# Substitutions in a nanobody against a DUF982 domain-containing protein

The nanobody (VHH) covered a surface formed by a strand, a neighbouring helix and adjoining loops of its target, a DUF982 domain-containing protein from Hyphomicrobiales. This surface offered a backbone edge for hydrogen bonding, hydrophobic side chains and several positive charges. All structures and binding effects described here were computed rather than measured, and they may be mistaken.

Target sequence: MKRAIWDTPITLEDPVTGIMRTVKTVRQARSMLDRSWPAYHGSQYRRAEQICDDALKGGCDGTKARQAFIAAAVEAHFRLS

Starting nanobody: QVQLVESGGGLVQAGDSLRVSCAGSGFISRFYNTGWFRQAPGKEREFVASIDTDGLTSYADSVRGRFTISRDNAESMMYLQMNSLKPEDTAVYYCAAARRHSHNLYEEENVHYWGQGTQVTVSS

A model of the two together, with the target as the first chain:
Amino acid sequence: MKRAIWDTPITLEDPVTGIMRTVKTVRQARSMLDRSWPAYHGSQYRRAEQICDDALKGGCDGTKARQAFIAAAVEAHFRLS
Amino acid sequence: QVQLVESGGGLVQAGDSLRVSCAGSGFISRFYNTGWFRQAPGKEREFVASIDTDGLTSYADSVRGRFTISRDNAESMMYLQMNSLKPEDTAVYYCAAARRHSHNLYEEENVHYWGQGTQVTVSS
């Protein structure tokens, strides 16, 4: 994998709990999708799962995974900082 | 069996910084999500910060921008750097661990192991 850390981290605020999370890598994004996501899993969530998995296997760089993760976060109503 | 031992608590003045530490059993960062809770007198214990096995950090809104959680995997140590301390940060701070496959650590019922706690007192 060419990149382990995103150049610009993503900071998210959970709209229900107020918990602030800072995501710096594809692996951390995958972790958040697994353990810290709302119960509703829309189309952007499912796409982000697939793209993050592909990036972790070396199928693409982390930029595509970062963009997919942002779309999933917007779909789930997280506030981006 | 996991053991967690906190240290570094004390009495400081408002505006000061303090770092508390948690020594865990070996391999704790590999198999456990770890974090900090705190309990002020007469209050329920509340989530402060956590770091999962992949390094994802989470913070309660009340400590955002002032506290930083980190870990040293080689030493099996976890740290909470507390800057710009306020009297309302006065509490017993507890190190906590939950198995990595567990739900979010920010809920007390998901914690599998607790430390003994370390007192942090912030005077005005």

Residues are numbered sequentially along each chain, not by an antibody scheme. In the starting model, the binder's CDR2 paired with the target strand at M20 and T22 and placed two aspartates against target R35 on the helix, while CDR3 and the framework added flanking contacts. Each mutant was made from and compared with the incumbent, the best design up to that point.

## L56Y

Binder L56, in CDR2, lay between the target's strand and helix, against R21, V23, Q28 and M32. Its replacement by tyrosine was strongly disfavored by the calculation. The mutant could not be placed reliably on the target, possibly because the ring was too large for the space that leucine filled.

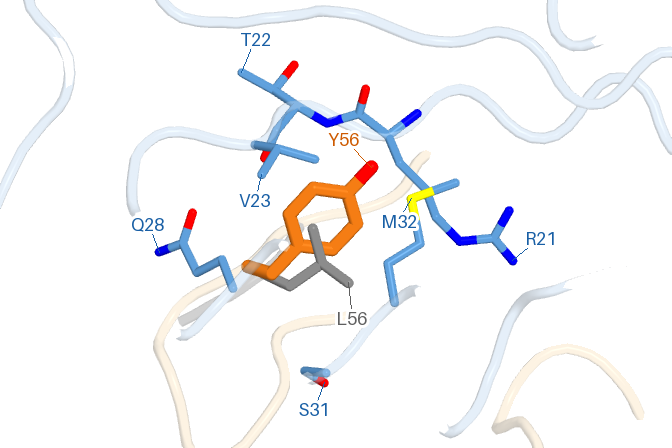
L56Y laid onto the earlier design's pose, with the old side chain in gray, the new one in orange and target residues including R21, V23, Q28 and M32 in blue. Only one of the repeated predictions is pictured each time, with dashes for its possible hydrogen bonds; the text goes by what most predictions agree on, which may be fewer bonds.

## G55L

G55L added a side chain to a CDR2 residue whose backbone hydrogen-bonded to target Q28. The mutant came out about level in the prediction and was not kept. The backbone bond persisted, and the leucine found no further contact.

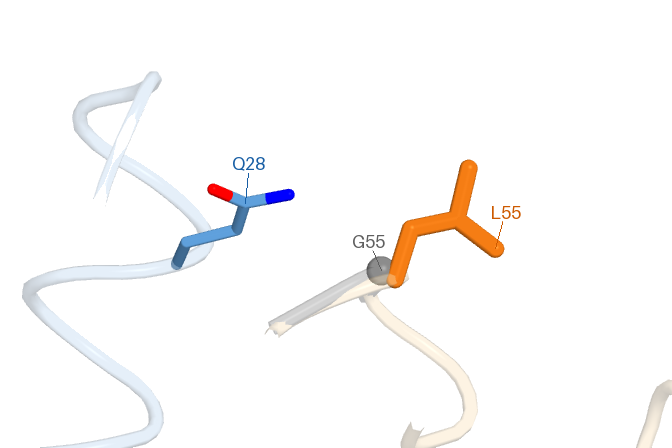
G55L beside target Q28.

## T57E

Binder T57, which shared a backbone hydrogen bond with target T22, was changed to glutamate. This mutant was superior by the score and became the incumbent. E57 preserved the strand pairing and added a salt bridge to target K24, the likely source of the gain.

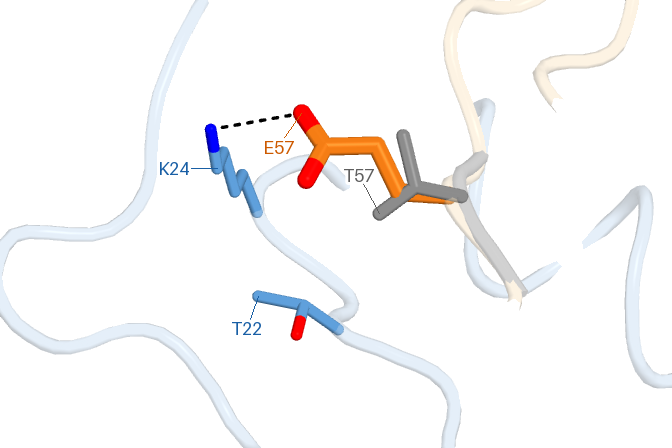
T57E with target T22 and K24.

## D52S

D52S removed a CDR2 carboxylate that hydrogen-bonded to target S31 and formed a salt bridge with R35. By the model, the mutant was less likely to bind, and D52 was retained. Serine made no stable contact with the target. Binder D54 took up a hydrogen bond to S31 and binder H103 settled against R35, but these apparently did not make up for the lost charge pair.

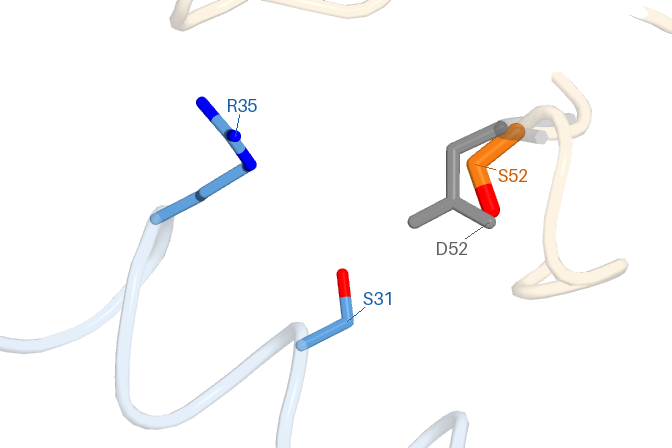
D52S with target S31 and R35.

## L56F

Phenylalanine replaced the leucine nestled among target R21, V23, Q28 and M32. The mutant came out far behind in the prediction and was discarded. As with tyrosine, no dependable binding arrangement emerged, which pointed to the aromatic ring rather than tyrosine's hydroxyl as the difficulty.

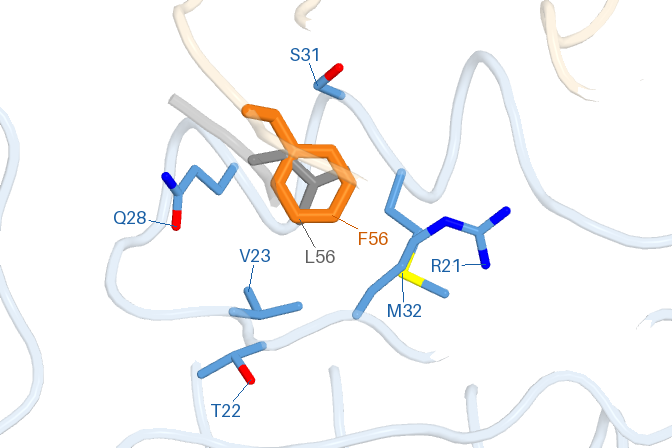
L56F with target residues including R21, V23, Q28 and M32.

## L56V+S58F

This mutant shortened the same leucine to valine and put phenylalanine in place of binder S58, which hydrogen-bonded to target R21. The calculation disfavored the pair, leaving the incumbent unchanged. V56 reached only Q28, while F58 rested on target I19 and R21 without the hydrogen bond. Elsewhere, the bond to target S31 passed from binder D52 to D54, D54 left target R27, and binder R100 approached the like-charged target R35. Poorer packing at 56 and the lost bond at 58 were both plausible causes.

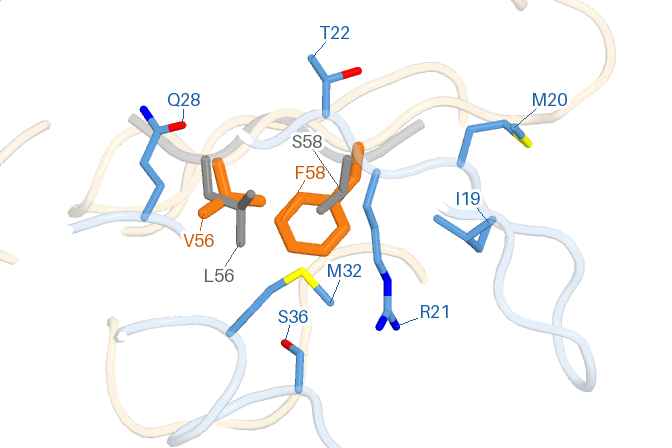
L56V+S58F with target residues including I19, R21, Q28 and M32.

## L56Y+Y106H

Tyrosine at 56, where leucine bridged the target's strand and helix, was combined with histidine in place of CDR3 residue Y106, then touching target I19. The mutant was far inferior by the score and was dropped. Its position on the target was uncertain. Because L56Y alone had behaved similarly, little could be learned about Y106H.

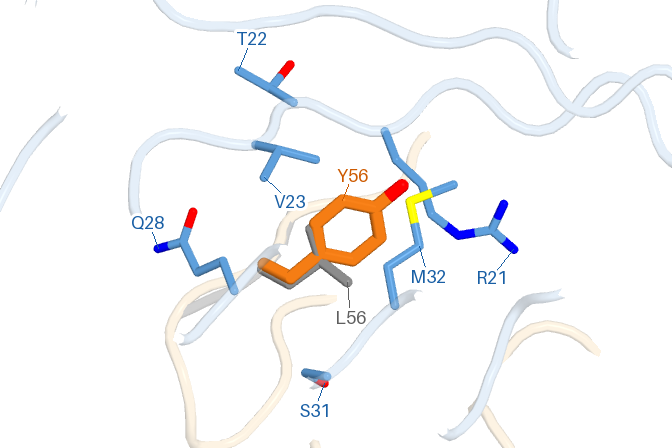
L56Y in the double mutant, laid onto the earlier design's pose near target R21, V23, Q28 and M32.

## H103R

CDR3 residue H103, which had no persistent target contact in the incumbent, was changed to arginine. The calculation showed no clear preference, so histidine stayed. The arginine likewise found no steady partner on the target.

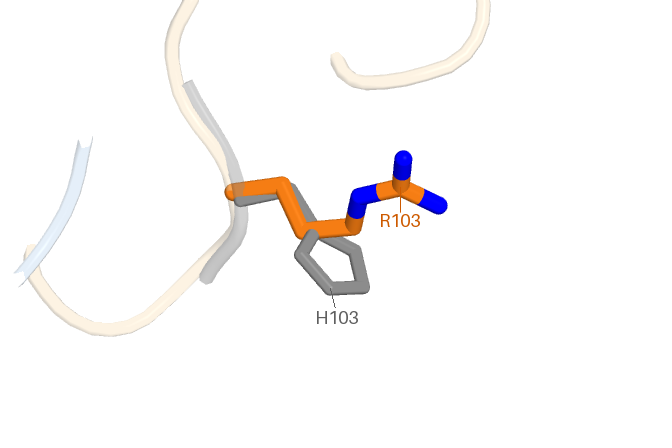
H103R, with no target residue close enough to be drawn.

## R99P+V111M

Two CDR3 residues without stable target contacts, R99 and V111, became proline and methionine. The mutant came out ahead in the prediction, and both substitutions were carried forward with T57E. Neither new residue engaged the target, although binder H103 now lay against target R35. Proline restricts the backbone and may have reshaped the loop, and removing an arginine may have suited the positively charged surface. Direct contacts did not explain the gain, and neither substitution was tested alone.

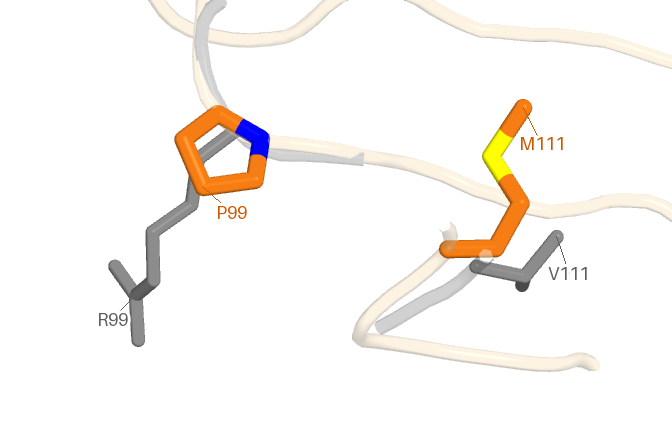
R99P+V111M, with no target residue near enough to be shown.

## E57Y

Tyrosine replaced binder E57, which paired with the backbone of target T22 and formed the salt bridge with K24. The model rated this mutant much less likely to bind, and glutamate was kept. Y57 maintained the backbone bond, lay along K24 and hydrogen-bonded to it, but carried no charge. Together with T57E, this suggested that the position rewarded a negative charge more than mere contact with the lysine.

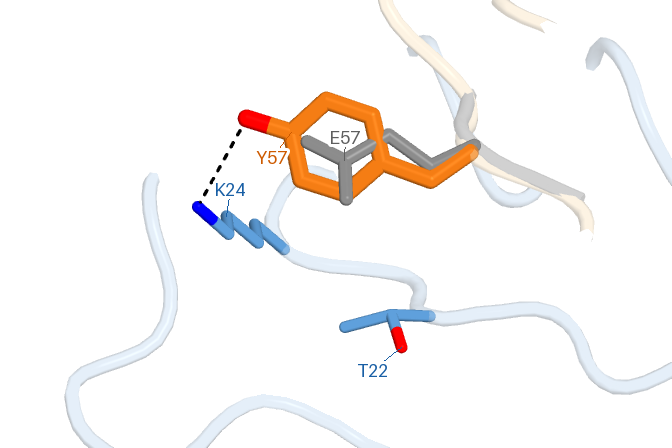
E57Y with target T22 and K24.

## D52Y+Y59H

Binder D52, the partner of target S31 and R35, became tyrosine, and Y59, backbone-bonded to target M20, became histidine. The combination was strongly disfavored by the calculation and was not adopted. H59 kept the backbone bond, whereas Y52 simply leaned on R35. Binder D54 exchanged packing on S31 for a hydrogen bond and lost its own salt bridge, and binder L56 parted from target R21. Losing both salt bridges to R35 was a likely cause, consistent with D52S, though a cost from Y59H could not be excluded.

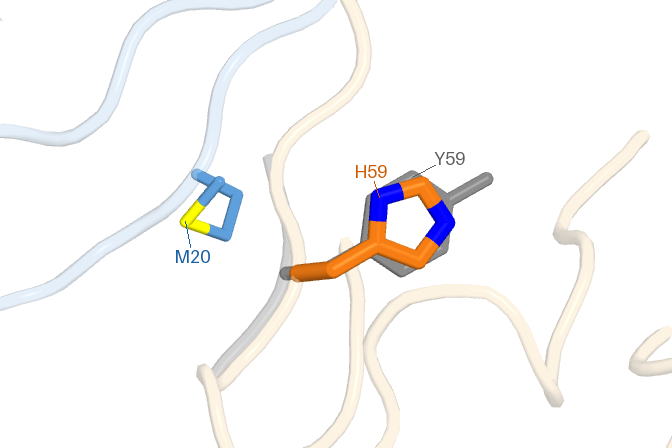
Y59H in the double mutant, beside target M20.

## L56I+Y106G

Isoleucine replaced L56, with its contacts to target R21, V23, Q28 and M32, and glycine replaced Y106, which covered target T17 and I19. In the prediction this mutant fell far behind, and the incumbent stood. I56 retained R21 and Q28 but missed the hydrophobic V23 and M32, and G106 only grazed I19. The binder's aspartates also shifted along the helix, as in L56V+S58F. Reduced hydrophobic packing at either site, or both, probably accounted for the result.

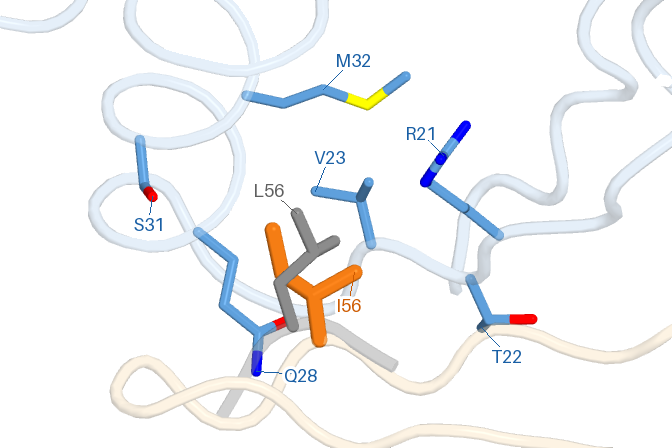
L56I in the double mutant, with target residues including R21, V23, Q28 and M32.

## Y106R

The tyrosine over target T17 and I19 was changed on its own to arginine. This mutant was inferior by the score and was set aside. R106 touched the same residues, while binder R100 came close to target R35. An aromatic ring probably suited the isoleucine better than a charged group did, and repulsion between the arginines may have added to the cost.

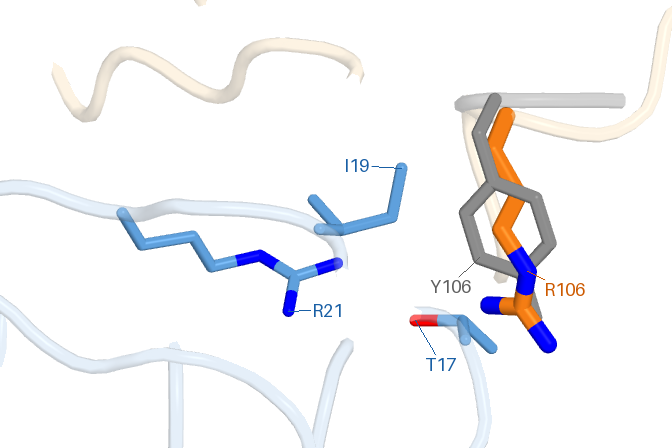
Y106R with target T17, I19 and R21.

## H101E+H103R

In CDR3, H101 only brushed target R35, and H103 rested against it. Changing them to glutamate and arginine, respectively, was favored by the calculation, and this mutant became the incumbent. R103 stayed against R35 and added hydrogen bonds to the backbone of target D34 and W37, at the end of the helix. E101 remained peripheral, although its charge may have complemented R35. Since H103R alone had made little difference earlier, its new bonds probably depended on E101, on the intervening R99P+V111M, or on both.

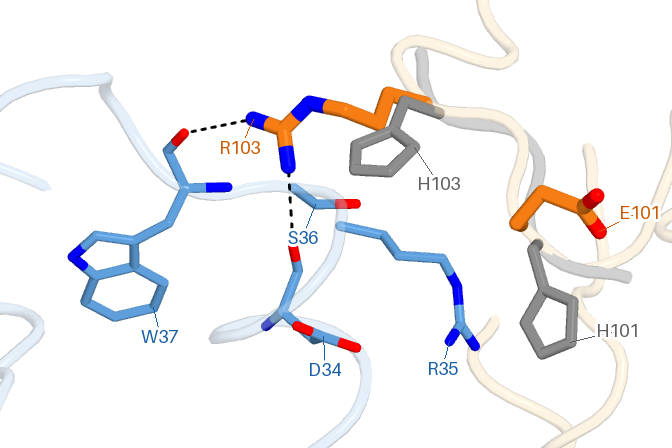
H101E+H103R with target D34, R35, S36 and W37.

## S58Y+R100D

Binder S58, hydrogen-bonded to target R21, became tyrosine, and R100, whose backbone bonded to target R35, became aspartate. By the model, binding was much less likely, so neither substitution was kept. New contacts nevertheless appeared: Y58 lay against target I19, R21 and S36 and hydrogen-bonded to S36, while R35 gained a salt bridge with D100 and hydrogen bonds with binder N33, T53 and N104. In exchange, binder D52 lost its salt bridge to R35, L56 its contact with R21, and Y106 its contact with target T17. The bulky ring may have disturbed the packing, or D100 may have drawn R35 away from D52.

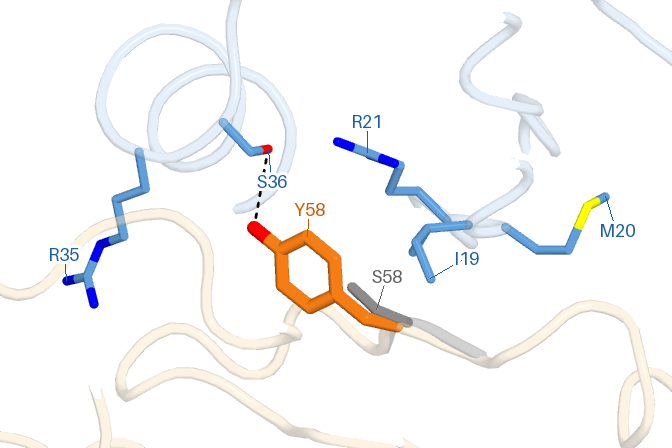
S58Y in the double mutant, with target residues including I19, R21, R35 and S36.

## L56S

L56S put a small polar residue where leucine contacted target R21, V23, Q28 and M32. The mutant was far inferior by the score, and leucine remained. S56 hydrogen-bonded to R21 and the backbone of target T22 and still touched Q28, but it no longer reached V23 or M32, and binder S58 lost its bond to R21. The added polar contacts apparently could not replace hydrophobic burial.

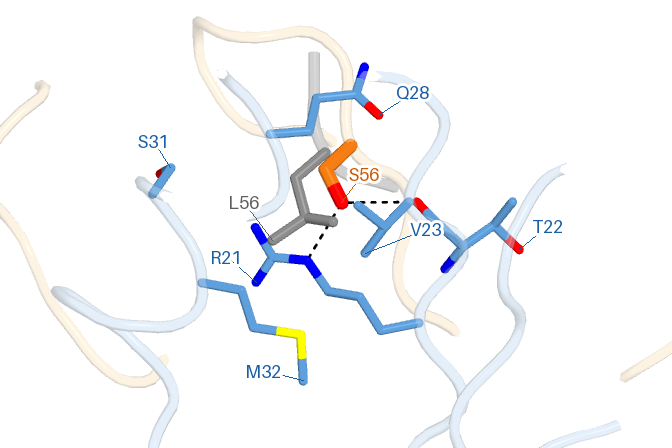
L56S with target residues including R21, T22, V23, Q28 and M32.

## The resulting design and the target's preferences

The best design overall was T57E+R99P+H101E+H103R+V111M. It came out far ahead of the starting nanobody in the prediction, and its interface was modelled with confidence.

Final sequence: QVQLVESGGGLVQAGDSLRVSCAGSGFISRFYNTGWFRQAPGKEREFVASIDTDGLESYADSVRGRFTISRDNAESMMYLQMNSLKPEDTAVYYCAAAPRESRNLYEEENMHYWGQGTQVTVSS

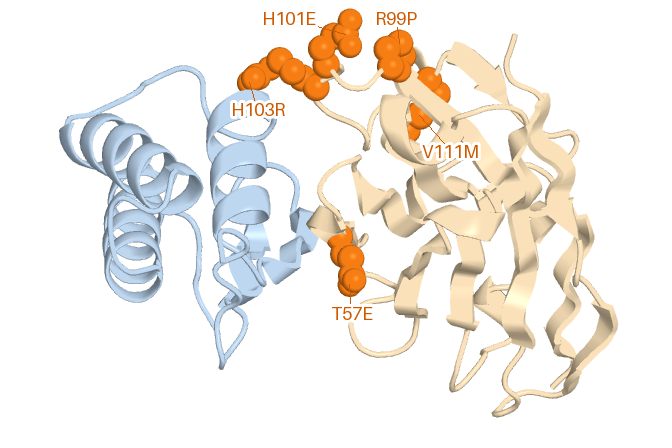
The whole final complex, with the target in pale blue, the binder in pale orange and the side chains that differ from the start as orange spheres.

The predictions favored a binder anchored by CDR2, with the backbone at positions 57 and 59 paired to the target strand and leucine at 56 reaching target V23 and M32. They also favored acidic side chains facing the target's basic ones: D52 and D54 at R35, and E57 at K24. Serine at 58, bonded to target R21, and tyrosine at 106, over target T17 and I19, were preferred to the alternatives tried. Arginine at 103 reached the target backbone in a CDR3 that also carried P99, E101 and M111.

The predictions argued against aromatic or small polar residues at 56, removal of the negative charge at 52 or 57, and arginine at 106. Valine or isoleucine at 56, aromatic rings at 58, aspartate at 100 and glycine at 106 also fared poorly, though only double mutants tested them. Extra contacts were not favored when they came at the expense of the leucine's packing or the established salt bridges.